User: How can a helical minibinder hold a surface crowded with acidic side chains, with only a small hydrophobic patch beside them? The target is a fetuin-A-type cystatin domain of rabbit alpha-2-HS-glycoprotein.

Target: YREHNCDDPEAEQVALLAVDHINNHLQQGYKHILNRIDKVKVWPRRPTGEVYELEIDTLETTCHALDPTPLANCSVRQVTQHAVEGDCDFHVLKQDGQFTVLSAKCD

Starting binder: NNLTPAERRQEIRRLDTISRGLKREIKASRRAKAAGLISPATGSIIIHTLKQIRYAFIMQQRALQ

Here is the predicted structure of the unmutated complex.
């Protein structure tokens, strides 16, 4: 694998896609926003494509899991609301210019 | 809040060090819980508390950026 620059626009694009995936699969709790990308590793995949392995931090928003409000209109939850950070790991396939989430887990 | 730019950068670095250290402690607590070294109930309380503490440091850092 190669390490990818966490500040690169593509890393941010992939991280935002991963957070969107988490939010679309939540059944309870609060929607997440991206706080920081801690690590990006890129693995070659046969016969074509690349797998991005991401480690990210997230924060809780004021929007509940099933809230239809666009994420841009959700605020970051306050410390006094007993919010917890998310520690998330993803594998994302890049193939033919398309990104597909292969796995996602937040702890 | 009358930090100079240099003081603000130093505080951001300090908070980043703390939040990264707390992430390591949370991961260690998860491993200890999984290994049976602490009970599931105790482990869950410790992890939840550390995650709330880490959240507070992240929010302080974001306020300086």
């Amino acid at each position: 694998y190669r390490e990818h620059n966490c500040d690169d626009p593509e890393a941010e694009q992939v991280a935002l896609l991963a957070v969107d995936h988490i939010n679309n699969h939540l059944q309870q709790g609060y929607k997440h926003i991206l706080n920081r990308i801690d690590k990006v590793k890129v693995w070659p995949r046969r016969p074509t494509g690349e797998v991005y392995e991401l480690e990210i931090d997230t924060l809780e928003t004021t929007c509940h899991a099933l809230d239809p409000t666009p994420l841009a209109n959700c605020s970051v939850r306050q410390v006094t609301q007993h919010a917890v950070e998310g520690d998330c790991d993803f594998h994302v396939l890049k193939q033919d210019g398309q990104f597909t989430v292969l796995s996602a887990k937040c702890d | 809040n009358n930090l100079t730019p240099a003081e603000r950068r130093q505080e951001i670095r300090r908070l980043d060090t703390i939040s990264r250290g707390l992430k390591r402690e949370i991961k260690a607590s998860r491993r200890a819980k999984a290994a049976g070294l602490i009970s599931p109930a105790t482990g869950s309380i410790i992890i939840h508390t550390l995650k709330q503490i880490r959240y507070a440091f992240i929010m302080q850092q974001r306020a300086l950026q």

Model: It has to offset the cost of stripping water from charged groups. The starting binder offers mainly charged side chains from its first helix and a polar and hydrophobic mix from its second. All structures and outcomes here are computed, not measured. Each variant is compared with the template, the best design so far.

User: Should the binder do worse with glutamate in place of Ser19, leucine in place of Gln52, and asparagine in place of both Arg54 and Tyr55?

Model: Yes, it is predicted to bind far worse, with no reliable pose. In the template, Tyr55 lies against target Leu59, Arg77 and Val84, Arg54 pairs with target Asp57 and Glu85, and Gln52 meets target His82. Losing these second-helix contacts probably matters, though no single change can be blamed.

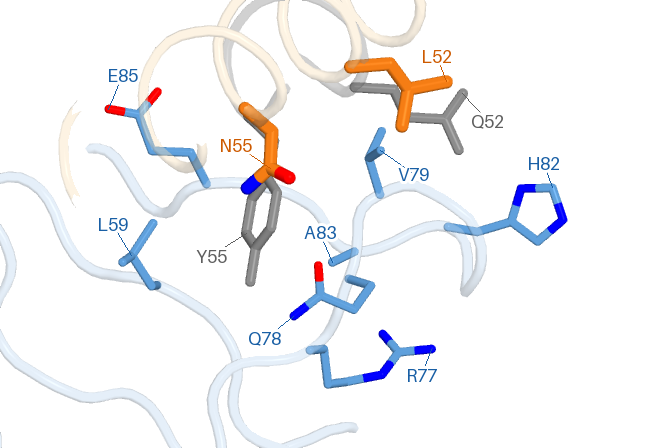
Asparagine in place of Tyr55 and leucine in place of Gln52, old side chains gray and new orange, with target residues including Leu59, Arg77 and His82 in blue. These views use one predicted model apiece and draw its polar contacts as dashes; the text goes by what most predictions agree on, which may be fewer bonds.

User: With glutamate in place of Gln52, does binding go down?

Model: No, predicted binding goes up, and this becomes the template. Glutamine hydrogen-bonds to the backbone of target His82, whereas glutamate bonds to its side chain and still rests against it. A carboxylate may be the better partner for that ring.

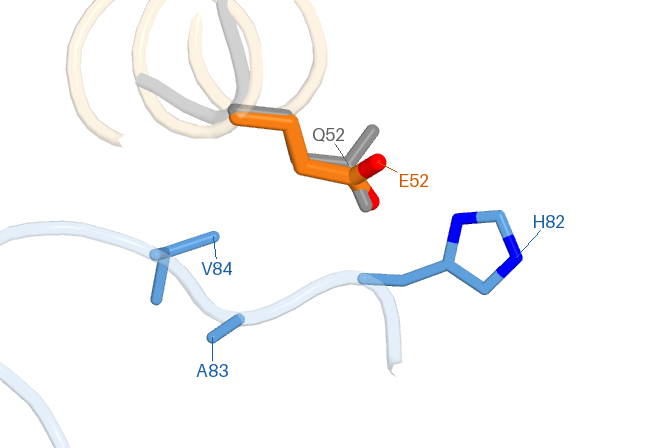
Glutamate in place of Gln52, beside target His82, Ala83 and Val84.

User: What would you expect from lysine in place of Ile26 and histidine in place of Ile58?

Model: Expect roughly unchanged binding, so the template stays. On the first helix, Ile26 only grazes the target, while lysine pairs with its Glu85, Asp87 and Asp107. On the second, histidine adds a hydrogen bond to target Glu85. However, binder Lys23 and Lys27 lose salt bridges, which may cancel the gains.

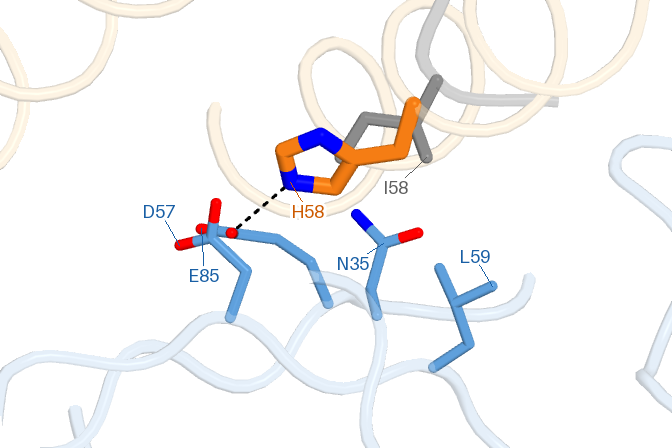
Histidine in place of Ile58, near target Asp57, Leu59 and Glu85.

User: Does a variant with threonine in place of Arg30, valine in place of Ala56, histidine in place of Ile58 and isoleucine in place of Met59 outperform the template?

Model: Yes, slightly, in the prediction, and all four changes carry forward. His58 hydrogen-bonds to target Asn35 and Glu85, which isoleucine's side chain cannot do, while Val56 and Ile59 keep contact with target Val79. The binder gives up Arg30's salt bridge to target Asp87 and Met59's contact with target Val76, perhaps limiting the gain.

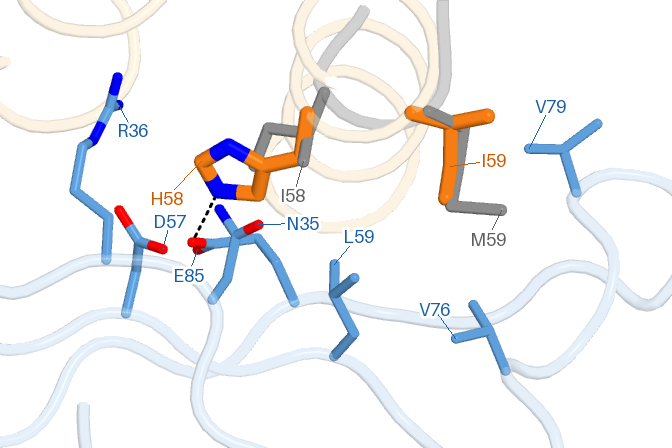
Histidine in place of Ile58 and isoleucine in place of Met59, with target Asn35, Val76, Val79 and Glu85.

User: Should lysine in place of Ile26, with glutamate in place of Ala41, weaken binding?

Model: No, predicted binding is stronger, and both changes join the template. Lys26 again reaches target Glu85, Asp87 and Asp107, and binder Lys51 gains a salt bridge to that same Asp107. Binder position 41 has no lasting contact either way, so lysine is the likelier cause, though it is not isolated. It may help more now that binder Arg30 no longer shares those acids.

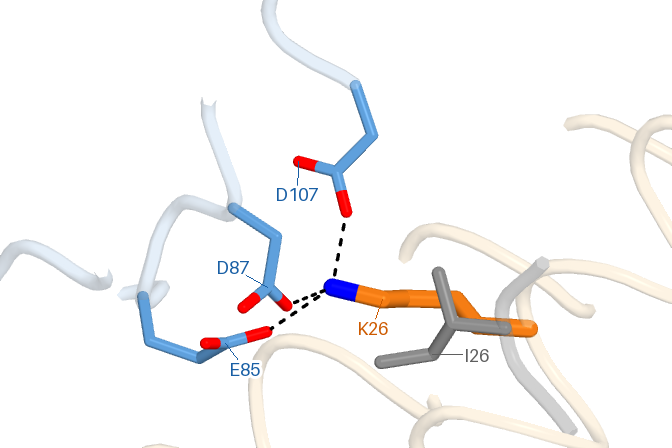
Lysine in place of Ile26, facing target Glu85, Asp87 and Asp107.

User: Does binding drop with isoleucine in place of His48?

Model: No, it is predicted to stay level, and the template is kept. Either side chain merely brushes target Val84, so extra hydrophobic surface seems to have little to cover here.

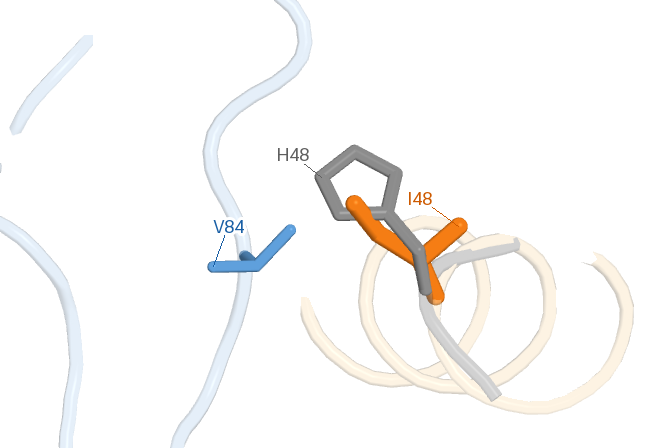
Isoleucine in place of His48, near target Val84.

User: What should happen with isoleucine in place of both Lys26 and His58?

Model: Expect weaker binding. Ile26 cannot form lysine's salt bridges, and Ile58 still touches target Leu59 but loses the hydrogen bond to target Glu85. Binder Lys51 also lets go of target Asp107. Together, the hydrocarbon side chains appear to serve this acidic patch less well.

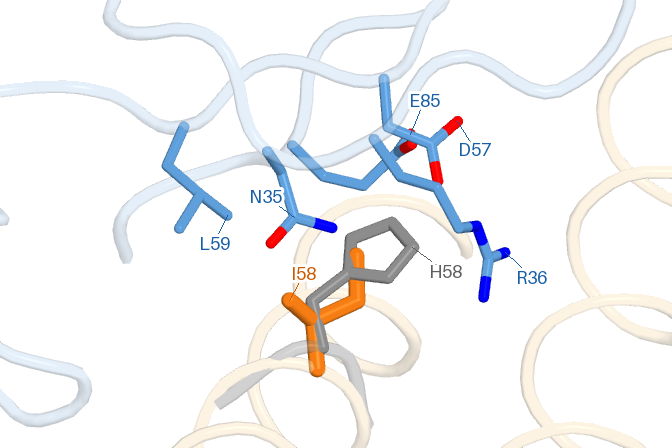
Isoleucine in place of His58, with target Asp57, Leu59 and Glu85.

User: Does the binder improve with histidine in place of Lys23, lysine in place of Tyr55, methionine in place of Val56 and leucine in place of His58?

Model: No, it is predicted to underperform by a wide margin. No dependable pose emerges, so only the old contacts offer clues. Lys23 pairs with target Asp38, Glu55 and Asp87, while Tyr55 covers the hydrophobic patch and hydrogen-bonds to the backbone of target Glu60 and Arg77. A mostly neutral histidine and a flexible lysine plausibly fill neither role.

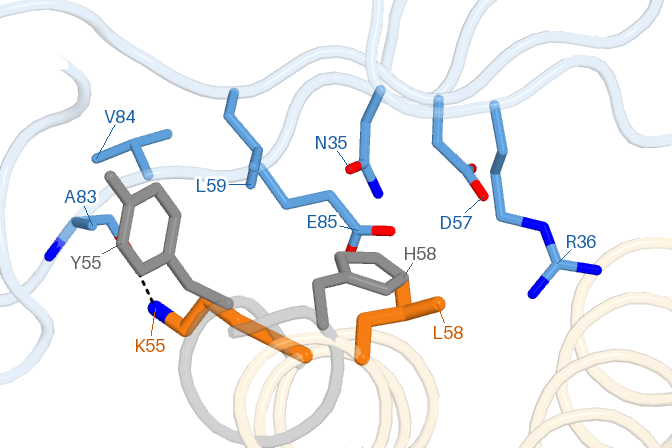
Lysine in place of Tyr55 and leucine in place of His58, with target Leu59, Val84 and Glu85.

User: Should binding be worse with isoleucine in place of Thr17, Ser19 and His58, and valine in place of Lys26?

Model: Yes, far worse as modelled. The salt bridges of Lys26 and the hydrogen bond of His58 disappear. Little seems to compensate, since Ile17 makes no stable contact and Ile19 only skims target Arg36.

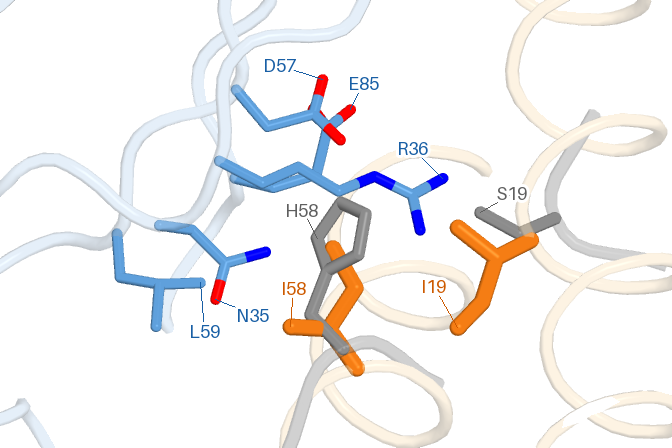
Isoleucine in place of His58 and Ser19, with target Arg36, Asp57, Leu59 and Glu85.

User: With asparagine in place of Lys51, does binding fall?

Model: Yes, predicted binding falls sharply. Asparagine keeps the hydrogen bonds to the target's backbone and the contact with its Val84, but loses the packing against its Glu85 and Asp107 and the salt bridge to the latter. Binder Lys26 loses its bridge to that aspartate too. This lone change suggests that lysine's reach and charge matter greatly here.

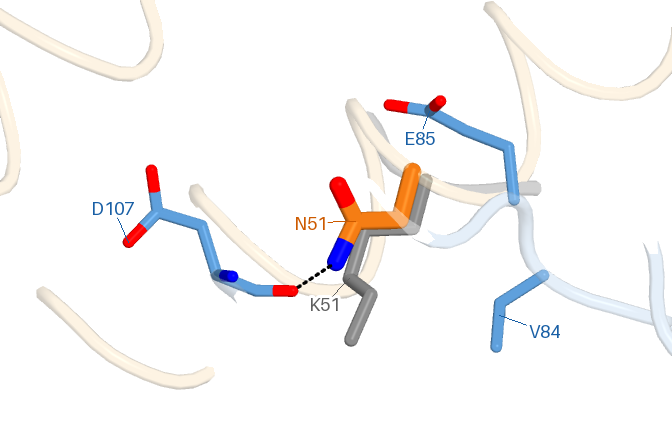
Asparagine in place of Lys51, beside target Val84, Glu85 and Asp107.

User: What would you expect from tyrosine in place of Phe57 and methionine in place of Ile59?

Model: Expect about the same binding, leaving the template as it is. Neither aromatic ring steadily engages the target. Methionine reaches target Val76 as well as Val79, apparently to little effect.

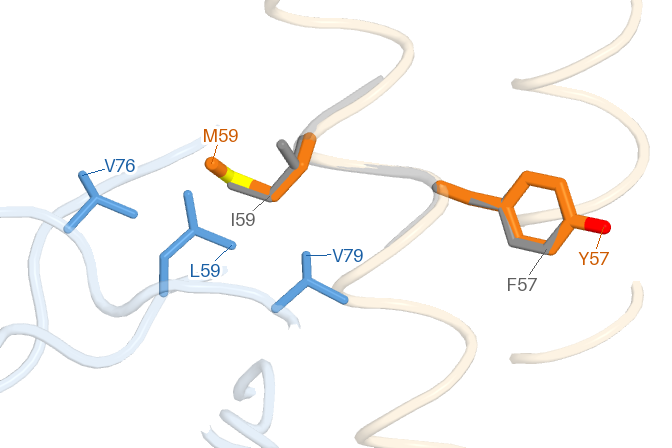
Methionine in place of Ile59 and tyrosine in place of Phe57, with target Leu59, Val76 and Val79.

User: Does a variant with threonine in place of Asp16, arginine in place of Lys26, histidine in place of Arg54 and asparagine in place of His58 beat the template?

Model: No, its computed binding is far weaker, and its placement is uncertain. In the template, Asp16 pairs with target Arg36, and Arg54 with target Glu85 and Asp87. Removing both charges could undo that match, but the four effects cannot be separated.

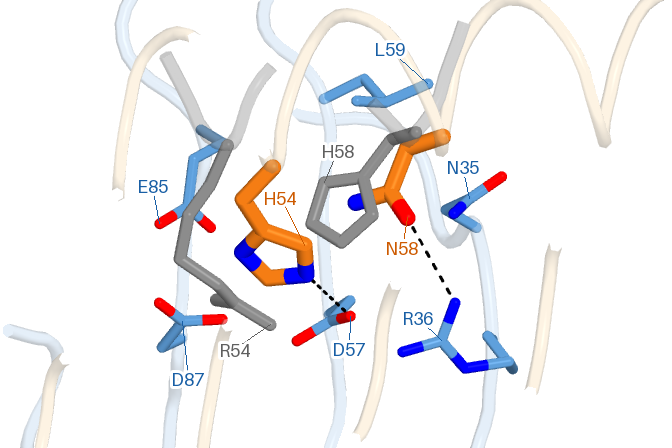
Histidine in place of Arg54 and asparagine in place of His58, near target Arg36, Asp57, Glu85 and Asp87.

User: Should the binder fare worse with methionine in place of Leu3, lysine in place of His48, and isoleucine in place of Lys26 and His58?

Model: Yes, the prediction is far worse. Met3, in a loop, has no consistent contact, and Lys48 scarcely reaches target His82 and Val84. The likelier cost is the loss of polar contacts from binder positions 26 and 58, along with Lys51's salt bridge.

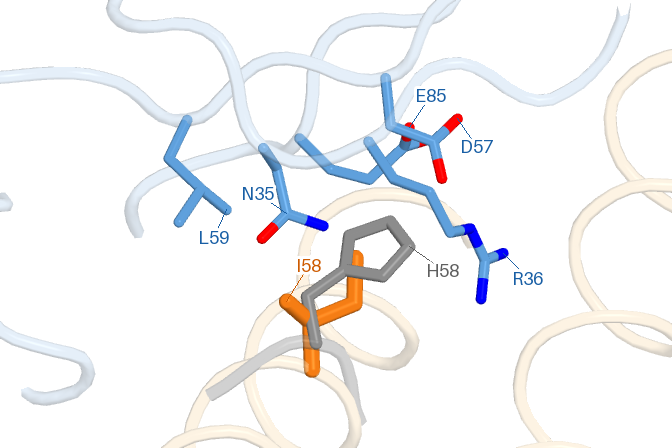
Isoleucine in place of His58, with target Asn35, Asp57, Leu59 and Glu85.

User: Does binding decline with isoleucine in place of Lys26 and His58, glutamine in place of Glu52 and methionine in place of Ile59?

Model: Yes, modelled binding declines steeply. The acidic patch again loses partners, and Gln52 returns to the backbone of target His82, undoing a change that helps on its own. Met59 regains target Val76, evidently too little to compensate.

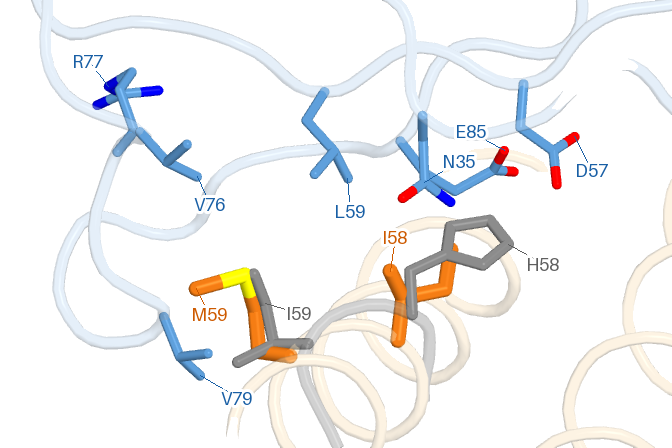
Isoleucine in place of His58 and methionine in place of Ile59, with target Leu59, Val76, Val79 and Glu85.

User: Which design is best overall?

Model: The current template, predicted to bind far better than the start. It carries Lys26, Thr30, Glu41, Glu52, Val56, His58 and Ile59.

Final binder: NNLTPAERRQEIRRLDTISRGLKREKKASTRAKAAGLISPETGSIIIHTLKEIRYVFHIQQRALQ

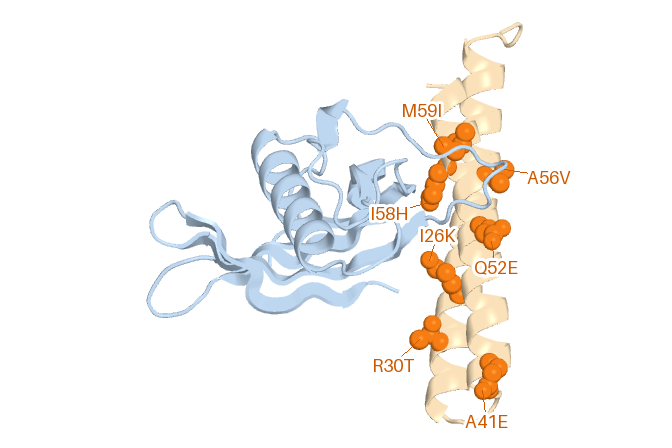
The final complex, target pale blue and binder pale orange, with side chains that differ from the start as orange spheres.

User: What does this target want from a binder?

Model: The predictions favor long, positive side chains facing its acids. Binder Lys51 is the clearest case, while support for Lys23, Lys26 and Arg54 comes from contacts and grouped changes. They also favor Glu52 against target His82, and a hydrogen-bonding His58 beside target Glu85. On the hydrophobic patch, the modelled interface centres on the binder's aromatic Tyr55, with nonpolar side chains at 56 and 59.

Binder positions 48, 57 and 59 appear tolerant of the changes tried. Avoid a short, neutral side chain at 51 and hydrocarbon side chains at 26 and 58 together, and be wary of replacing Arg54 or Tyr55, since every variant that does so, always among other changes, loses a reliable predicted pose.